# Designing a minibinder against a DUF3052 protein

Our target is a DUF3052 domain-containing protein from Actinomycetes. The site is strongly acidic: its loops and helices carry many aspartates and glutamates, along with a pair of neighboring tryptophans.

Here is the target sequence: MPASEYEAVVGAFNPGQVVQEFWWDEDADDDLRKGIEEHTGEQLVDEDHHDVCDGAIIWWRKSDAEDGDLTDLLVDAQANLDDGGVIWVLTPKPNTNEHVPTGEVAEAARVAGMNATSAVSAGDSWSGTQVVSRSRGR

We start from this minibinder, with 64 residues in three helices: NYYYYFRRRYIYLRMHYRRARERGASEEELEEIEEELELVLRILQSGNYYYFYYYYRRFRRRLQ

The predicted pose of the binder on its target:
């Protein structure tokens, strides 16, 4: 059982899965990252990874919109994602300057052809929103 | 394909540099990021993405 504060995010992945990490920086929650790696038994792979992944995590801060676009990151993550794979968008919590409203994540997901869930807590500093591909062939 | 890889890498490195500068990173750290930004930009300007993809991937491994 993963630690309670990370259970929702970590529990979305399974042993043996390869999880791709997007837009990591020093503000990332290292305990969450290690929790995922311990649970899967695999190291996180970065944007260089070109083989199929079972899941992805995306670190997204409000100021990141100055540089890039969340929809583009979701499209990139989806392109490497195996059927039924899960993406977590990790955004800073509401009490910070870098907070990203859940509606913005949901909109980016919708534009990328994906569905977003309600945000859940992912430790002290981050919230997670699960984003899944629409079923293929539906 | 390889074009979008380098374009996205360039955008990521711009974010990484901006955040490092804002937190007061050392001149050495900033110079390392700037060196990689310049390399990626030169690859983008060259149009020779296929050749540079594998060389750049080895360059990144050396840094890690």
């Amino acid at each position: 059982m993963p630690a309670s504060e990370y259970e929702a995010v970590v529990g979305a992945f399974n042993p043996g899965q390869v999880v791709q990490e997007f837009w990591w920086d020093e503000d990332a929650d290292d305990d969450l990252r290690k929790g995922i790696e311990e649970h899967t038994g695999e190291q996180l792979v970065d944007e260089d990874h070109h083989d199929v992944c079972d899941g992805a995590i995306i670190w997204w801060r409000k100021s990141d919109a100055e540089d890039g676009d969340l929809t583009d990151l979701l499209v990139d993550a989806q392109a490497n994602l195996d059927d039924g794979g899960v993406i977590w968008v990790l955004t800073p919590k509401p009490n910070t300057n870098e907070h990203v409203p859940t509606g913005e994540v949901a909109e980016a997901a919708r534009v990328a052809g994906m569905n977003a869930t309600s945000a859940v807590s992912a430790g002290d500093s981050w919230s997670g929103t699960q984003v899944v591909s629409r079923s293929r062939g539906r | 394909n390889y074009y979008y890889y380098f374009r996205r890498r360039y955008i990521y490195l711009r974010m990484h540099y901006r955040r490092a500068r804002e937190r007061g990173a050392s001149e050495e750290e900033l110079e390392e990021i700037e060196e990689e930004l310049e390399l990626v930009l030169r690859i983008l300007q060259s149009g020779n993405y296929y050749y540079f993809y594998y060389y750049y991937r080895r360059f990144r491994r050396r840094l890690q």

Helix 1 supplies most of the starting interface. Binder Ile11, Tyr12 and Met15 lie against target Trp23, while nearby arginines pair with acidic side chains. From helix 3, binder Arg57 and Arg60 reach the target loop around Asp48.

Every structure and outcome we discuss is a computational prediction, with no measurement behind it. Each variant is made from the best design so far, the incumbent, and compared with it. Replacements always refer to the binder.

## 1. R57K

We begin with R57K, which ranks about level with the incumbent. Binder Arg57 rests against target Asp48, forms a salt bridge with it and hydrogen-bonds to its backbone. Lysine keeps only the salt bridge, so the other contacts appear to add little. We stay with the starting design.

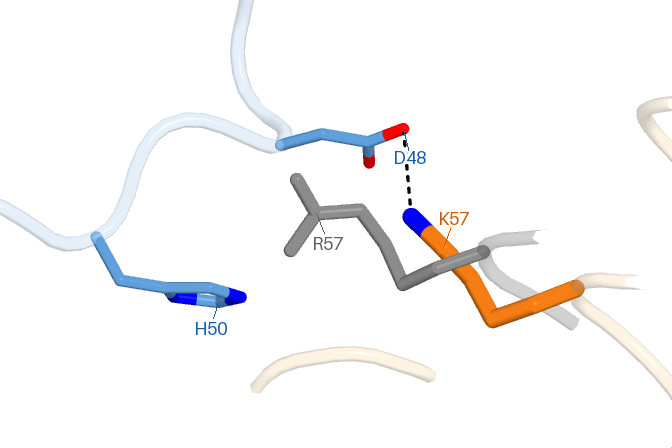
R57K beside target Asp48 and His50, with the old side chain in gray, the new one in orange and target residues in blue. Here and below, any dashes link polar atoms that lie close in one sampled model; the description keeps to bonds found in a majority of the models.

## 2. M15Y and R57H

Together, M15Y and R57H come out behind in the prediction. In the incumbent, Met15 fits against target Trp23 and Asp67, and Arg57 pairs with target Asp48; the variant cannot be placed reliably. A rigid tyrosine ring may fit poorly where methionine can flex, but we cannot separate that from the effect of the histidine.

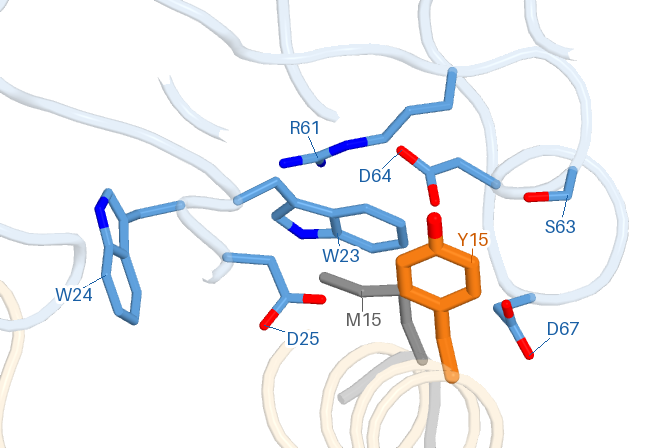
M15Y overlaid on the earlier design's pose, near target Trp23, Asp25 and Asp67.

## 3. R8Y and R60H

The pair R8Y and R60H is disfavored by the calculation. Binder Arg8, in helix 1, forms a salt bridge with target Asp76, and binder Arg60 does so with target Asp46 and Asp48. Both new side chains are largely uncharged, and the binding mode becomes uncertain. Lost electrostatic attraction at either position is a plausible cause.

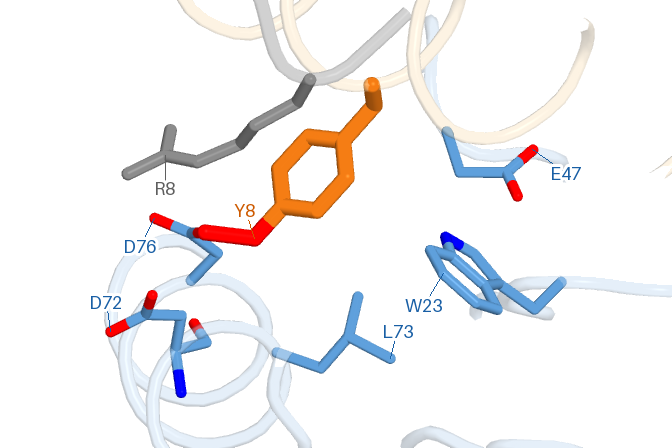
R8Y with nearby target residues, including Asp72, Leu73 and Asp76.

## 4. R42A and F52Y

With R42A and F52Y, predicted affinity is essentially unchanged. These positions lie in helices 2 and 3, and neither makes steady contact with the target before or after. That probably explains why they tolerate a lost charge and an added hydroxyl. Neither replacement is kept.

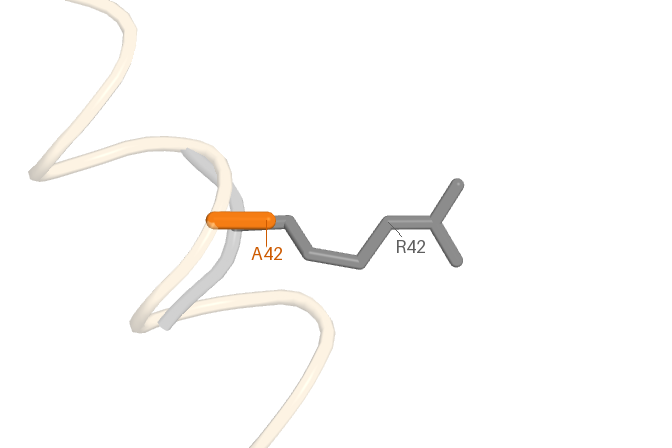
R42A, with no target residue close enough to draw.

## 5. M15R

On its own, M15R is predicted to diminish binding. Methionine's contacts with target Trp23 and Asp67 give way to a complex with no dependable arrangement. You might expect an acidic site to welcome arginine, but this position seems to need nonpolar packing against the tryptophan more than it needs a charge.

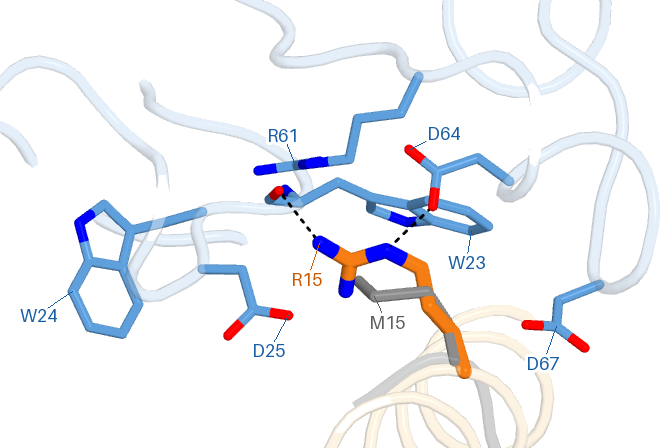
M15R among target residues including Trp23, Asp25 and Asp67.

## 6. H16R, R23T, E35Q and R57Y

The variant combining H16R, R23T, E35Q and R57Y ranks lower. In the incumbent, His16 hydrogen-bonds to target Asp25, Arg23 and Arg57 form salt bridges with target Glu26 and Asp48, respectively, and Glu35 has no steady target partner. The variant's placement is too uncertain to read new contacts, and we cannot assign the loss to any one replacement.

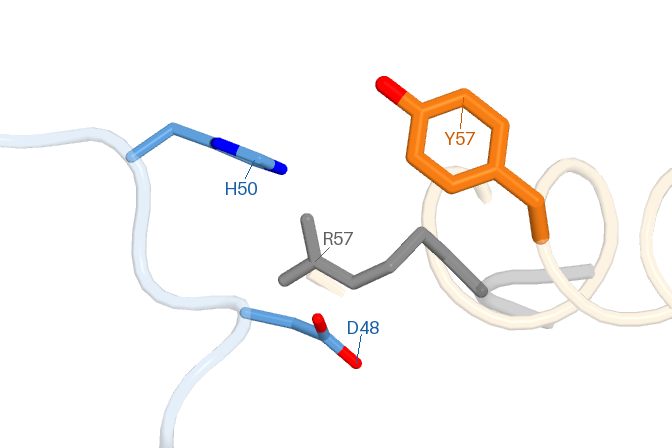
R57Y next to target Asp48 and His50.

## 7. E22S

With E22S, predicted affinity decreases. Binder Glu22 sits in helix 1 without a steady target contact, yet the serine variant has no well-defined binding mode. The contacts do not explain this. One possibility is that serine, a poorer helix former, destabilizes the helix that carries the interface.

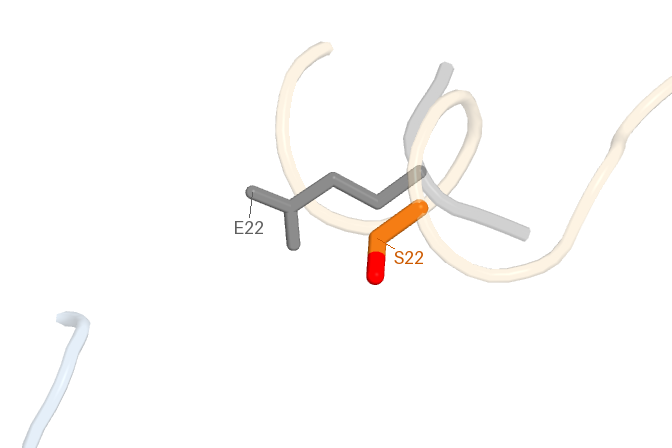
E22S, with no target residue near enough to appear.

## 8. R19F

The calculation disfavors R19F. Binder Arg19, in helix 1, forms salt bridges with target Asp25, Asp27 and Glu98, despite lying near the like charge of target Arg61. Phenylalanine cannot form such bridges, and the variant finds no reliable placement. We can infer that attraction to the acidic cluster outweighs the nearby repulsion.

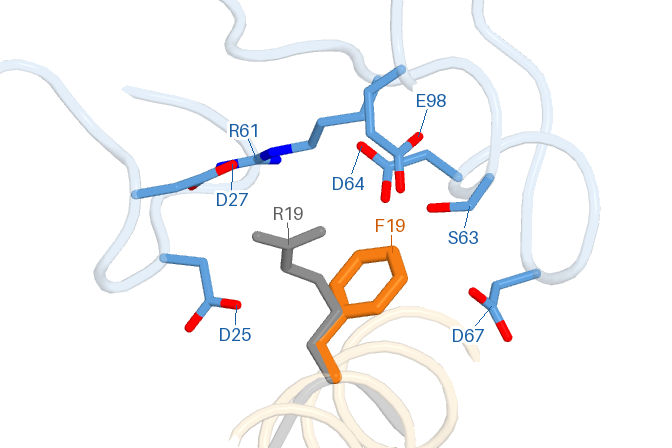
R19F overlaid on the earlier design's pose, near target Asp25, Asp27, Arg61 and Glu98.

## 9. I11R

Next is I11R, which comes out behind in the prediction. Binder Ile11 presents a compact hydrophobic surface to target Trp23; with arginine there, the modelled complex is poorly defined. As at binder position 15, a long, charged side chain seems ill suited to covering this ring.

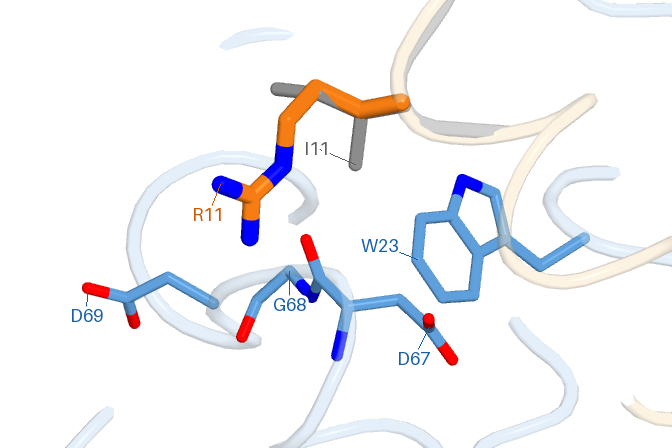
I11R overlaid on the earlier design's pose, with target Trp23, Asp67, Gly68 and Asp69.

## 10. H16R

By itself, H16R comes out far ahead in the prediction and gives us a new incumbent. Where histidine offers a hydrogen bond to target Asp25, arginine forms a salt bridge and lies against both that aspartate and target Trp24. Binder Met15 also gains contact with target Asp25.

Arginine's reach and charge probably suit a spot where an acid adjoins an aromatic ring. Notice that variant 6 contains this same replacement: its companions there evidently mask the benefit.

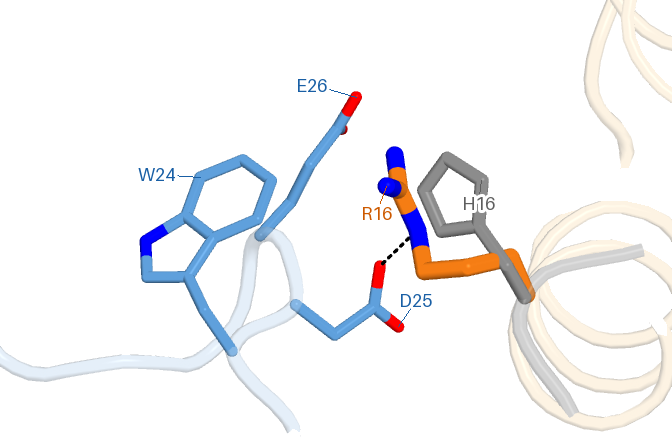
H16R beside target Trp24, Asp25 and Glu26.

## 11. E34R and R57Q

Adding E34R and R57Q leaves the ranking about where it is. Binder position 34, in helix 2, has no steady target contact with either charge. At position 57, glutamine gives up the salt bridge and only grazes target Asp48, which suggests that this bridge is dispensable. The incumbent stays.

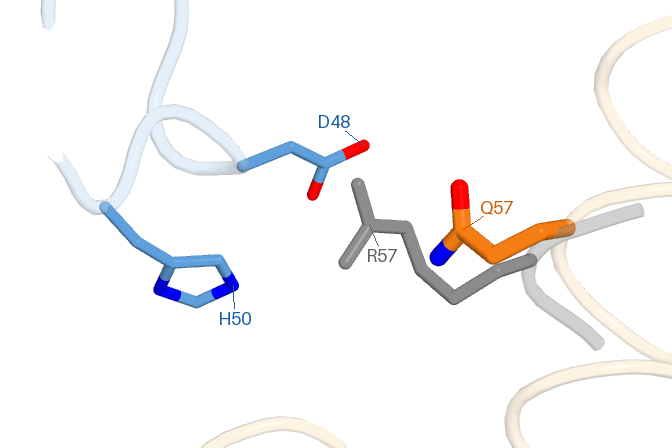
R57Q near target Asp48 and His50.

## 12. I11R, M15R, R23Q and R42Q

With I11R, M15R, R23Q and R42Q, predicted affinity decreases sharply. Binder Ile11 and Met15 normally cover target Trp23, while binder Arg23 pairs with target Glu26 and binder Arg42 has no steady target contact. No trustworthy arrangement emerges for the variant. Both new arginines rank lower when tried singly on the starting design, so they are likely contributors, though the glutamines may matter too.

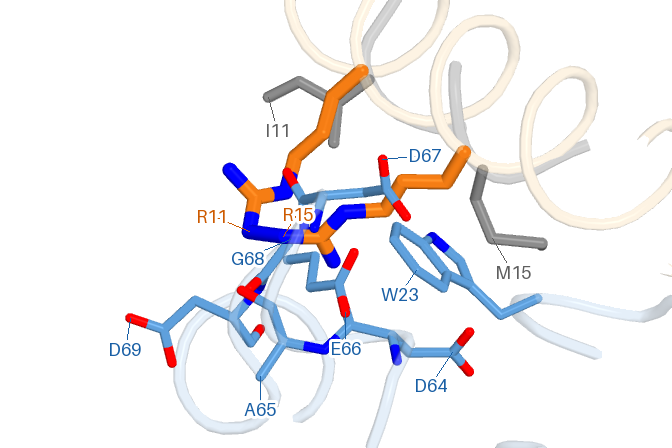
M15R and I11R overlaid on the earlier design's pose, near target Trp23, Asp64 and Asp67.

## 13. S26A and L30I

The combination of S26A and L30I is favored by the calculation, and both join Arg16 in the incumbent. Binder position 26 lies in the loop after helix 1, and position 30 in helix 2. Neither engages the target steadily before or after, so their contacts offer no explanation. A change in how the binder's helices settle together is conceivable.

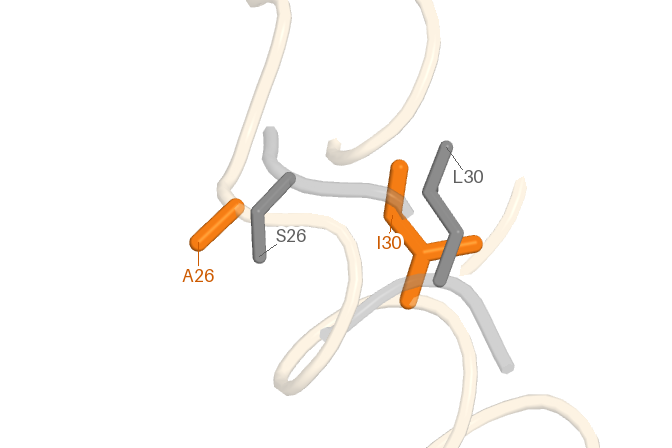
S26A and L30I, with no target residue within drawing distance.

## 14. R14K and R42A

Now take R14K and R42A, which leave predicted binding much the same. At position 14 in helix 1, arginine and lysine both just brush target Asp67, and position 42 again has no steady target partner. Keeping the charge at a marginal contact plausibly changes little. We carry neither forward.

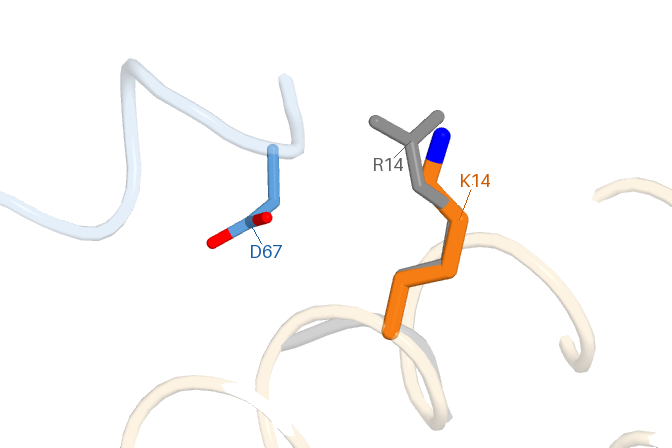
R14K beside target Asp67.

## 15. R57Q

Tested alone, R57Q roughly ties with the incumbent in the prediction. In this background, binder Arg57 rests against target Asp48 without a salt bridge, and glutamine makes only glancing contact. This agrees with variants 1 and 11: the position appears to contribute little. The incumbent keeps its arginine.

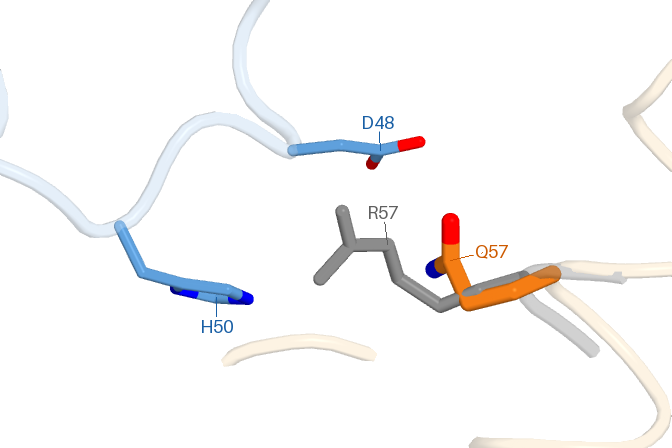
R57Q with target Asp48 and His50 alongside.

## 16. M15E, R19I, Y53F and R57K

The set M15E, R19I, Y53F and R57K ranks far lower. With no reliable placement for the variant, we reason from the old contacts. Glutamate puts negative charge where binder Met15 meets target Trp23, Asp25 and Asp67. Isoleucine cannot keep binder Arg19's salt bridges to target Asp25 and Asp27, and phenylalanine lacks the hydroxyl of binder Tyr53, which hydrogen-bonds to target His50.

Earlier single replacements point toward positions 15 and 19 and away from R57K, but this variant isolates none of them.

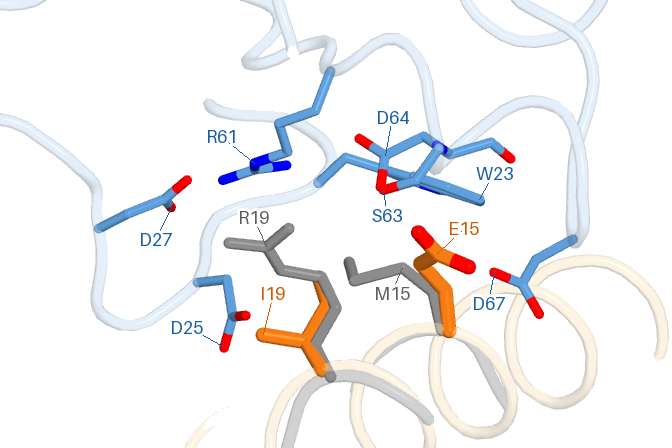
R19I and M15E overlaid on the earlier design's pose, near target Trp23, Asp25, Asp27 and Asp67.

## 17. R8S, E29R, I33L and Y54G

Together, R8S, E29R, I33L and Y54G are predicted to boost binding, and all are kept. Binder Ser8 gives up arginine's salt bridges to target Asp72 and Asp76 and scarcely reaches the latter. In helix 2, E29R removes a negative charge near target Glu26, leaving an arginine in faint contact. Binder positions 33 and 54 have no steady target contact either way.

Elsewhere, binder Arg14 gains a hydrogen bond to the backbone of target Asp67, and binder Arg23 regains a salt bridge with target Glu26. These gains and the relief of repulsion may outweigh the lost bridges, but the credit belongs to the group.

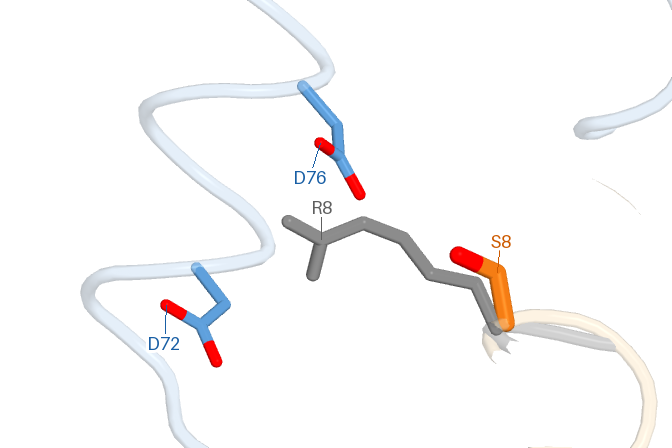
R8S near target Asp72 and Asp76.

## What this target asks of a binder

Variant 17 is the best design overall and ranks far higher than the start in the prediction. It carries R8S, H16R, S26A, E29R, L30I, I33L and Y54G.

Here is its sequence: NYYYYFRSRYIYLRMRYRRARERGAAEERIEELEEELELVLRILQSGNYYYFYGYYRRFRRRLQ

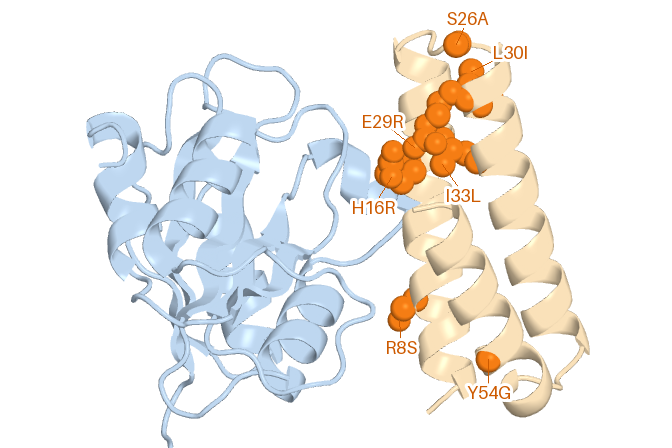
The whole final complex, with the target in pale blue, the binder in pale orange and side chains that differ from the start as orange spheres.

The final interface is confidently modelled, and helix 1 carries most of it. The predictions favor an uncharged patch against target Trp23, supplied by binder Ile11, Tyr12 and Met15. Around it, they favor long, positive side chains, most clearly binder Arg16 against target Trp24 and Asp25, and binder Arg19 among target Asp25, Asp27 and Glu98.

Other contacts look useful but are never tested singly. Binder Arg14 and Arg18 engage the target helix around Asp67, and binder Arg23 reaches target Asp25 and Glu26. Binder Tyr4 and Tyr5 hydrogen-bond to target Asp76 and Asp48, respectively, and binder Arg60 pairs with target Asp46 and Asp48. There is some freedom at binder position 57, which accepts lysine or glutamine, and at position 8, which accepts serine in combination.

The calculations argue against charge at binder positions 11 and 15, a hydrophobic residue at 19, serine at 22 and, more tentatively, an acid near target Glu26. What they favor is a helix that keeps a nonpolar surface on target Trp23 and extends arginines to the acids around it.